Interviewer: The target is a dTTP/UTP pyrophosphatase from Bacteroidota.

Target sequence: MKTILTNKKIILGSKSPRRQELLKGLDIDFEIRTKDVNEDFPAELPDNKVASFLAEKKATAFKEDLNQNELLITSDTTVLINNKVLNKPANKIEAISMLKMLSGNVHHVISGVCIMDHHKKVVFDDITEVHFKHLSDDEISHYIDKYQPFDKAGSYGVQEWIGYAAVYKLVGSFYTVMGLPVHKVYETLKNW

Starting minibinder sequence: DKIKYGLEDVEYKGKKYLAAFLVKNNKVKEVALKDKNKKVIEFKGDEKVPEELKEELRKRGFLN

Co-folded model of the target and the binder:
Amino acid sequence: MKTILTNKKIILGSKSPRRQELLKGLDIDFEIRTKDVNEDFPAELPDNKVASFLAEKKATAFKEDLNQNELLITSDTTVLINNKVLNKPANKIEAISMLKMLSGNVHHVISGVCIMDHHKKVVFDDITEVHFKHLSDDEISHYIDKYQPFDKAGSYGVQEWIGYAAVYKLVGSFYTVMGLPVHKVYETLKNW
Amino acid sequence: DKIKYGLEDVEYKGKKYLAAFLVKNNKVKEVALKDKNKKVIEFKGDEKVPEELKEELRKRGFLN
């Protein structure tokens, strides 16, 4: 396989171990670089545009720090259910509340991406529909206590026990649920 | 005993939050308010929970 973007140093602008693993799965070399970015967004922004908006906002914060030969990838992930945006839970009560809302229900996971160098910027997202079976209180407590999903939107990682036990149908990319739509990232890099 | 977990959009002191809460036997044991910036305000114990928030929960059927 030919090396993608041989004249560019790829920078992943994310602390997420899942996004690092996913990007590594494309067999490309990259560096991790992080910058704290305020995650405010306009109140009128449609819920399904939040992930792509925040991905672009994160990328814009790096603009002054990018070298001429660098290409930045940023991302953000939201979980949508019942007209609510579920981000990372603040504590155990919120994590339980989120999982009880997802239990026995259908929700959407949207991962937004911005890919940018000094000359070009591309913003996109991808959506996967996720179907959960009913989860008992004991199953929810087991997952939270063992896996500590406080760094994950919606209080779960699909690659963990809860994905094995509760996710019985996906419509879309599994990797989008993990936090990066690697099939769209790959095509974007290949065609850069 | 009656235990209810909830996740509701509420208004508190004129600002919008996503409230996560635990109600047990018609008492609010814990509420965490999270705003759009992911800043968190917590109340632990029924006596610590502001009446404004209890009224929001009553309107939604989580308290009598």

Designer: Every structure and outcome here is computed, and none has been confirmed by experiment.

Interviewer: Is the E8S/A20F variant predicted to bind the target worse?

Designer: Yes, far worse. In the starting design, our baseline, binder Glu8 on the first strand grazes target Lys84, and Ala20 on the second rests against Glu94 of a target helix. The variant has no reliable placement on the target. Phenylalanine may be too large for alanine's space, though Ser8 also gives up a potentially useful charge.

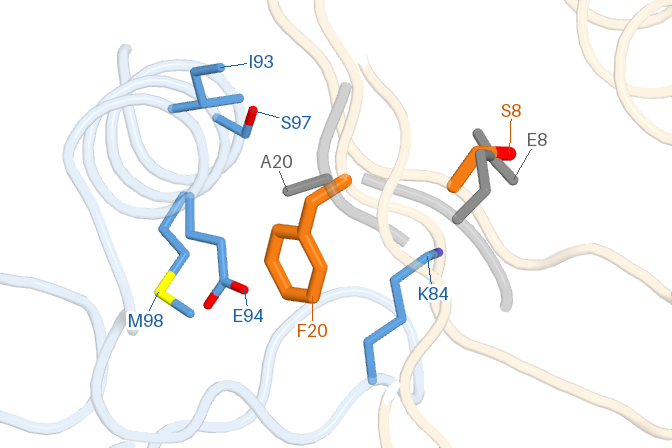
E8S/A20F near target Lys84, Ile93 and Glu94, with old side chains gray, new ones orange and target residues blue. These views use one predicted model apiece and draw its polar contacts as dashes; a bond that most other predictions lack is treated as absent in the text.

Interviewer: In a word or two, what is the predicted binding consequence of Y5A/A20Y?

Designer: Steep decline. Again, no dependable pose emerges. Binder Tyr5, on the first strand, lies against Ile93, Ile96 and Lys100 of the target helix, and alanine cannot cover that surface. Another ring at binder position 20 may also cause crowding.

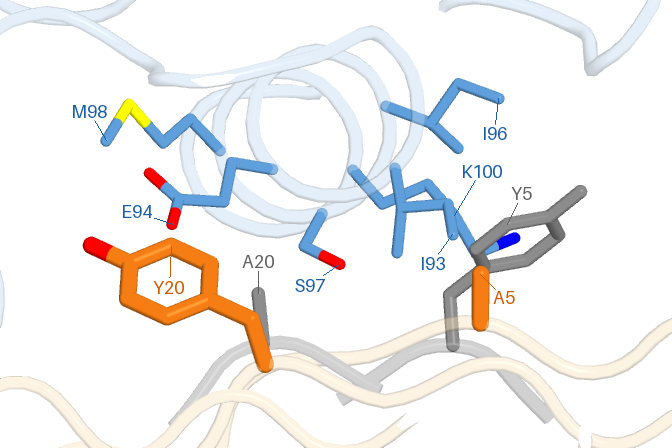
Y5A/A20Y beside target Ile93, Glu94, Ile96 and Lys100.

Interviewer: Is A32Y/K34I predicted to bind better, worse or the same as the baseline?

Designer: Much worse. Both sit on the binder's third strand. Ala32 only brushes target Asn91, whereas Tyr32 packs against Asn91 and Ile93. But Lys34 hydrogen-bonds to target Asn87 and the Lys88 backbone and forms a salt bridge with Glu94, while Ile34 merely leans on Ala90 and Glu94. Binder Val40 and Glu42 also lose hold of target Ala90 and Asn91, respectively. The new packing apparently cannot repay those losses.

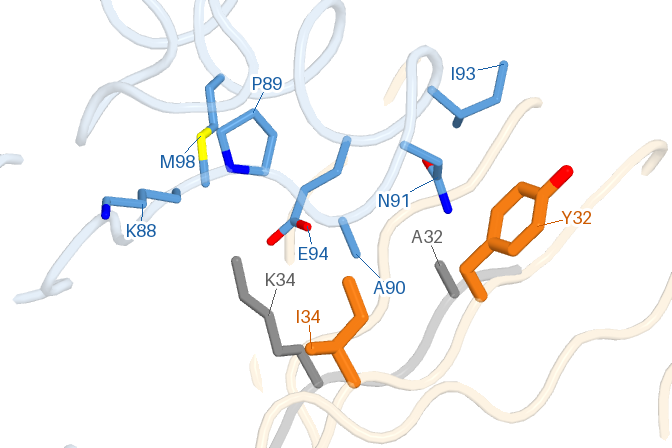
A32Y/K34I among target Lys88, Ala90, Asn91, Ile93 and Glu94.

Interviewer: Would you expect Y5S/L7E to destabilise the complex?

Designer: Yes, it is likely to be severely destabilised, and no trustworthy pose is found. Binder Leu7, on the first strand, normally nestles against target Ser97, Met98 and Met101. Glutamate would bring a charge to that largely oily patch, while serine removes the neighbouring Tyr5 ring. Either could be responsible.

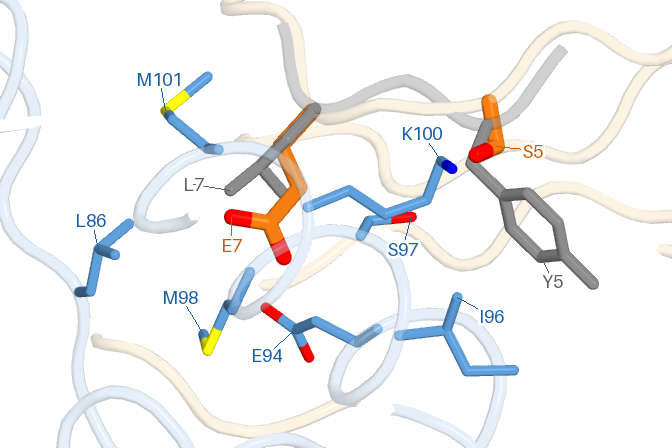
Y5S/L7E laid onto the earlier design's pose, near target Ile96, Ser97, Met98 and Met101.

Interviewer: For predicted binding, is E30F/A32S an improvement or a regression?

Designer: An improvement. On the binder's third strand, Glu30 packs against target Ile93, and Phe30 covers both Ile93 and Asn91. Ser32 turns alanine's glancing contact with Asn91 into a hydrogen bond. A ring plausibly suits isoleucine better than a carboxylate does, and a small hydroxyl suits the amide, but their shares of the gain cannot be separated. This variant becomes the baseline.

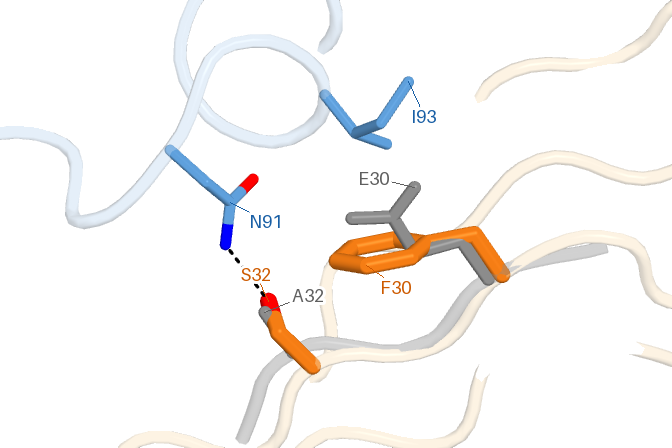
E30F/A32S beside target Asn91 and Ile93.

Interviewer: How would you classify the predicted effect of F21M/K38Y on affinity: enhancing, neutral or detrimental?

Designer: Enhancing. Binder position 21, on the second strand, hardly reaches target Ile93 and Ser97 with either residue. On the fourth strand, Lys38 has a salt bridge to target Glu39 and packs against Asn87. Tyr38 gives up the bridge but lies along Asn87 and Lys88, hydrogen-bonding to the latter's backbone.

Elsewhere, binder Glu8 takes over Asp9's salt bridge to target Lys84, binder Lys34 gains packing against target Glu94, and binder Asn37 bonds to the target's Glu39 backbone. The contacts point towards tyrosine, without excluding help from methionine. Both mutations join the baseline.

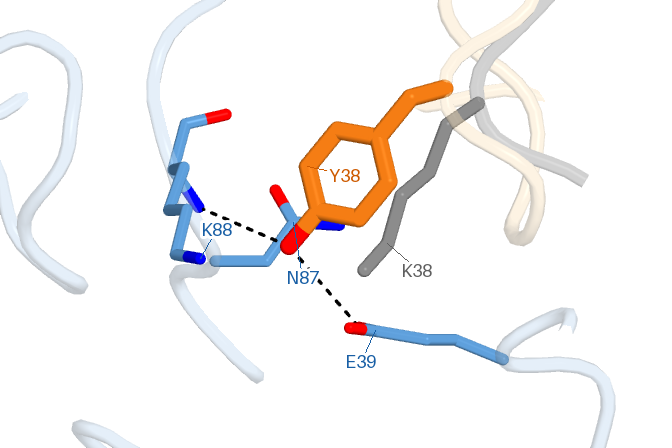
K38Y with target Glu39, Asn87 and Lys88.

Interviewer: Is S32H/K36E expected to bind worse?

Designer: Yes, much worse, with no convincing pose. In the baseline, binder Ser32 bonds to target Asn91, and Lys36, in a binder loop, packs against target Phe41 and bonds to its backbone. Histidine may fit serine's place poorly, and glutamate may be repelled by the target's nearby Glu39 and Asp40.

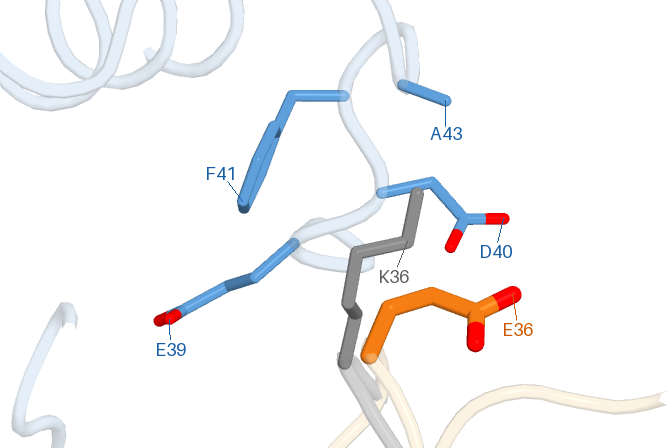
K36E laid onto the earlier design's pose, near target Glu39, Asp40 and Phe41.

Interviewer: Briefly, what is the predicted consequence of Y5M/Y38N for binding?

Designer: A large decline. Binder Met5 reaches the same helix residues as tyrosine, though perhaps less snugly. Asn38 hydrogen-bonds to target Asn87 but loses the ring's packing and its bond to the Lys88 backbone. Binder Asn37 also releases the target's Glu39 backbone, and the bridge to target Lys84 returns from binder Glu8 to Asp9. The visible losses mostly surround position 38, but that does not clear methionine.

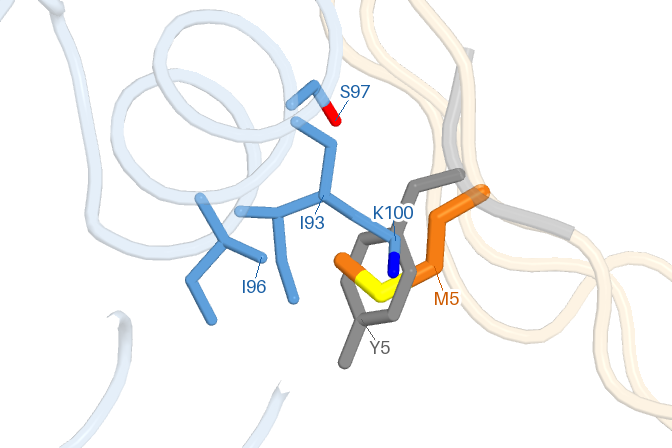
Y5M against target Ile93, Ile96 and Lys100.

Interviewer: Does G6N/V40I come out better, worse or the same in predicted binding?

Designer: Worse. Binder Gly6, on the first strand, makes a backbone hydrogen bond to target Ser97, which Asn6 only skims. On the fourth strand, Ile40 keeps valine's contact with target Ala90. Binder Asn37 loses its bond to the target's Glu39 backbone. My inference is that having no side chain lets glycine bring the strand close to the helix.

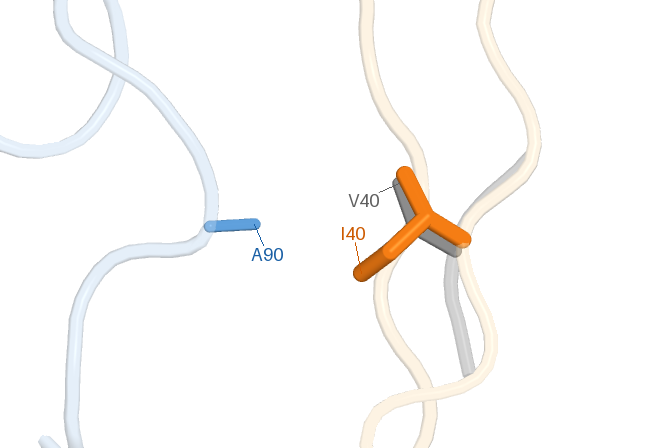
V40I beside target Ala90.

Interviewer: Would you expect Y5S/K34E to make the complex less stable?

Designer: Yes, probably far less stable, and the binder is modelled in a different pose. Ser5 keeps no consistent contact with the target. Binder Glu34 abandons lysine's partners, target Asn87, Lys88 and Glu94, for a hydrogen bond to target Asn38 and a salt bridge to Lys57. Repulsion from Glu94, together with the missing ring, could explain the move.

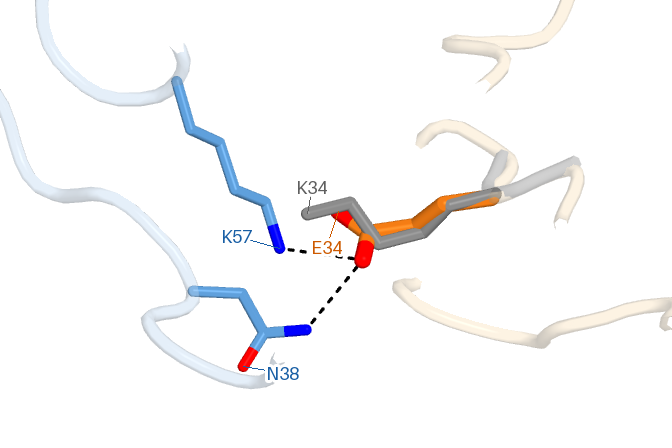
K34E near target Asn38 and Lys57, with the old binder laid onto the new pose.

Interviewer: Is L22F/K36T a predicted improvement or regression in binding?

Designer: Neither; it performs about on par, so the baseline stays. On the binder's second strand, Phe22 packs against target Ile93 as leucine does. Thr36 still touches target Phe41 but loses the backbone bond. Binder Asn37 trades its hydrogen bonds to target Glu39 and Asp40 for simple packing on Asp40. These loop bonds seem dispensable, unless phenylalanine is compensating.

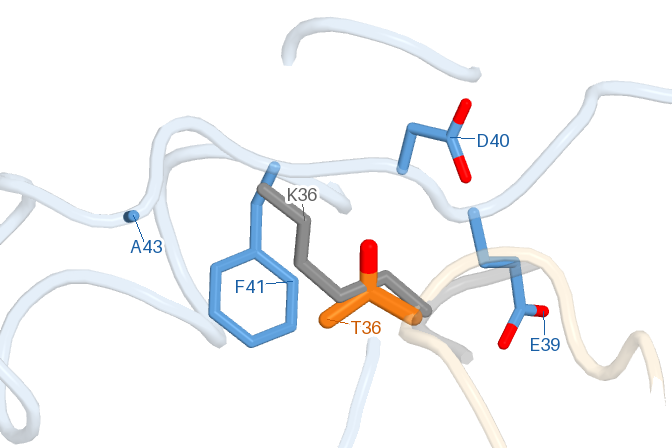
K36T near target Glu39, Asp40 and Phe41.

Interviewer: Is G6Q/K36L enhancing, neutral or detrimental for predicted affinity?

Designer: Detrimental. Binder Gln6 loses glycine's backbone bond to target Ser97 and scarcely touches it. Leu36 keeps the packing against target Phe41 without the hydrogen bond, and binder Asn37 lets go of the target's Glu39 backbone. Similar loop losses are tolerated in the Thr36 variant, so suspicion falls on replacing glycine.

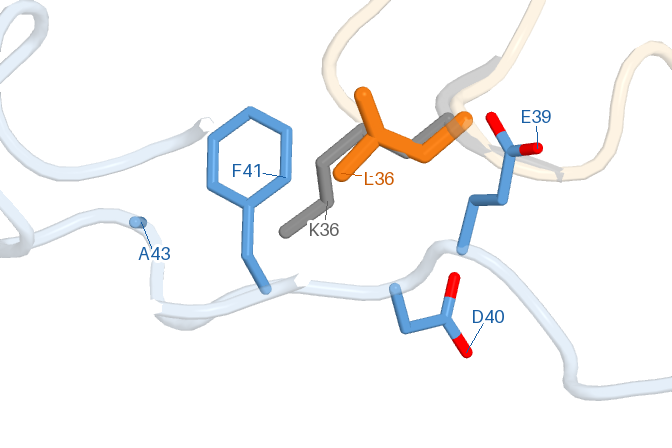
K36L near target Glu39, Asp40 and Phe41.

Interviewer: Is Y5N/L7W going to bind worse, according to the prediction?

Designer: Yes, by a wide margin. Binder Asn5 retains only a faint contact with target Lys100. Trp7 keeps leucine's partners and adds target Leu86, while binder Lys36 and Tyr38 gain packing on target Ala43 and Phe41, respectively. Yet the links from binder Gly6 to target Ser97, Glu8 to Lys84, and Lys34 to the Lys88 backbone disappear. Tryptophan's bulk may shift the strand just as Tyr5's support is removed.

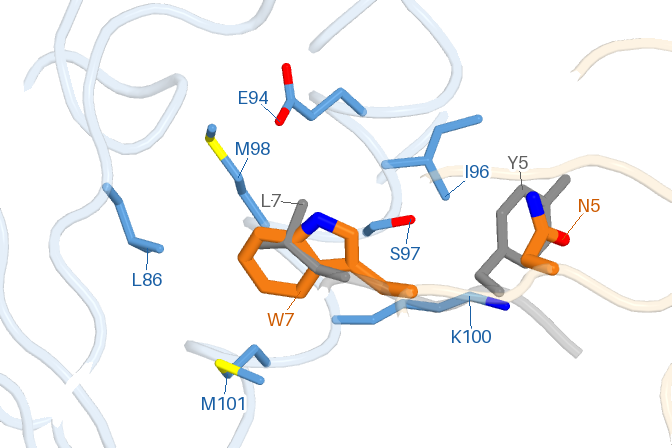
Y5N/L7W near target Leu86, Ile96, Ser97, Met98, Lys100 and Met101.

Interviewer: Can you sum up the predicted binding effect of L7I/E42R?

Designer: A sharp decline. Binder Ile7 keeps target Ser97 and Met98 but exchanges Met101 for Leu86, and Tyr5 gains contact with target Ser97. On the binder's fourth strand, Glu42 by now only grazes target Asn91, and Arg42 only grazes Ala90. Leucine's shape may matter, but these small shifts do not readily explain so large a drop.

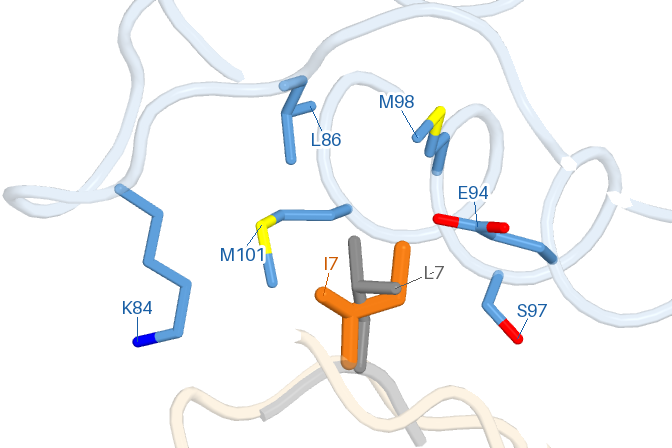
L7I among target Leu86, Ser97, Met98 and Met101.

Interviewer: Should Y5I/K34R bind better, worse or the same as the baseline?

Designer: Far worse, the prediction says. Binder Ile5 holds target Ile96 and Lys100 and adds Ser97, but misses Ile93. Arg34 keeps the bond to the target's Lys88 backbone and the Glu94 salt bridge, losing the Asn87 bond and the packing on Glu94.

Binder Asn37 also loses its hydrogen bonds. Binder Asp9 replaces Glu8 at target Lys84, joined by Leu18, and binder Lys36 bonds to the target's Ala43 backbone. Preserving hydrophobicity and charge is apparently insufficient when the shapes change.

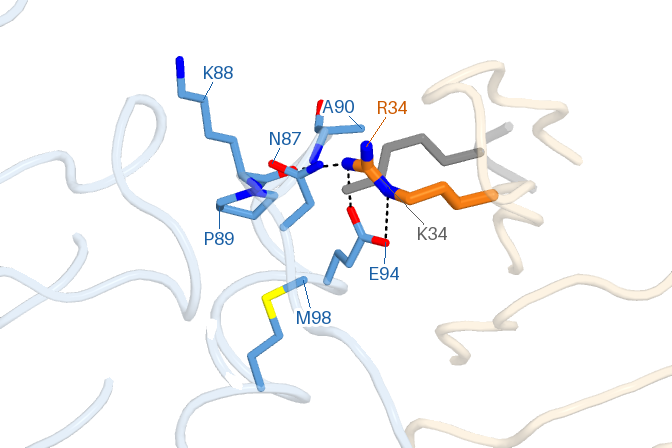
K34R near target Asn87, Lys88 and Glu94.

Interviewer: Would you expect E8D/F30M to destabilise the complex?

Designer: Yes, it is likely destabilised. Binder Asp8 keeps the salt bridge to target Lys84 and also packs against it. Met30 touches target Ile93 but loses the ring's contact with Asn91. Binder Lys34 gains packing on target Ala90, while Tyr38 loses its bond to the target's Lys88 backbone. Weaker coverage of that loop is a plausible cause, though neither mutation is tested alone.

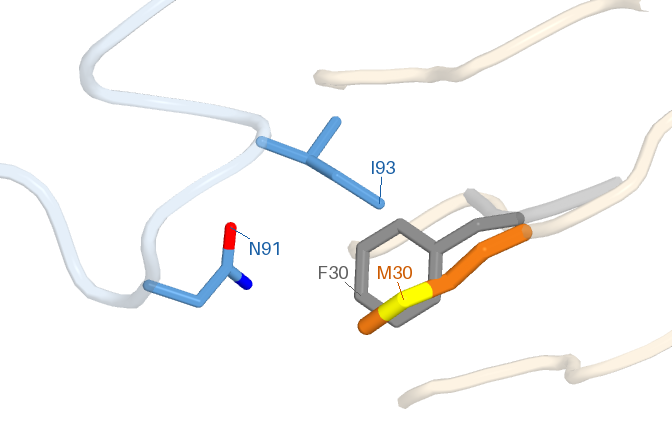
F30M beside target Asn91 and Ile93.

Interviewer: Which design comes out best overall?

Designer: The baseline carrying F21M/E30F/A32S/K38Y. It is predicted to bind far better than the start, with a confidently modelled interface.

Its sequence is: DKIKYGLEDVEYKGKKYLAAMLVKNNKVKFVSLKDKNYKVIEFKGDEKVPEELKEELRKRGFLN

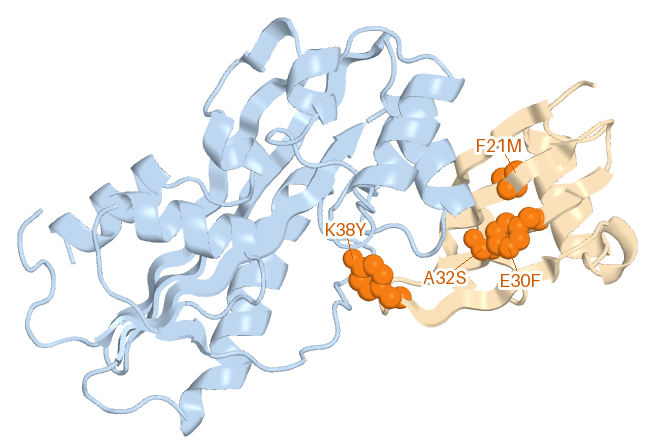
The whole final complex, with the target pale blue, the binder pale orange and the side chains that differ from the start as orange spheres.

Interviewer: What does this target want from a binder?

Designer: With mutations always paired, single-position preferences are inferences. Along the target helix from Ile93 to Met101, the predictions favor broad, close packing: binder Tyr5 and Leu7, Gly6 for its backbone bond to target Ser97, a small Ala20, and leucine or phenylalanine at 22.

At the target loop from Asn87 to Asn91, they favor rings at binder positions 30 and 38, a small hydrogen-bonding Ser32, and Lys34 tying that loop to target Glu94. At the edges, an acidic binder residue pairs with target Lys84, while binder position 36 appears more forgiving.

They argue against replacing the binder's Tyr5, Gly6, Leu7 or Lys34, even with similar residues, against bulk at 20 or 32, and against negative charge facing the target's methionines or acidic residues.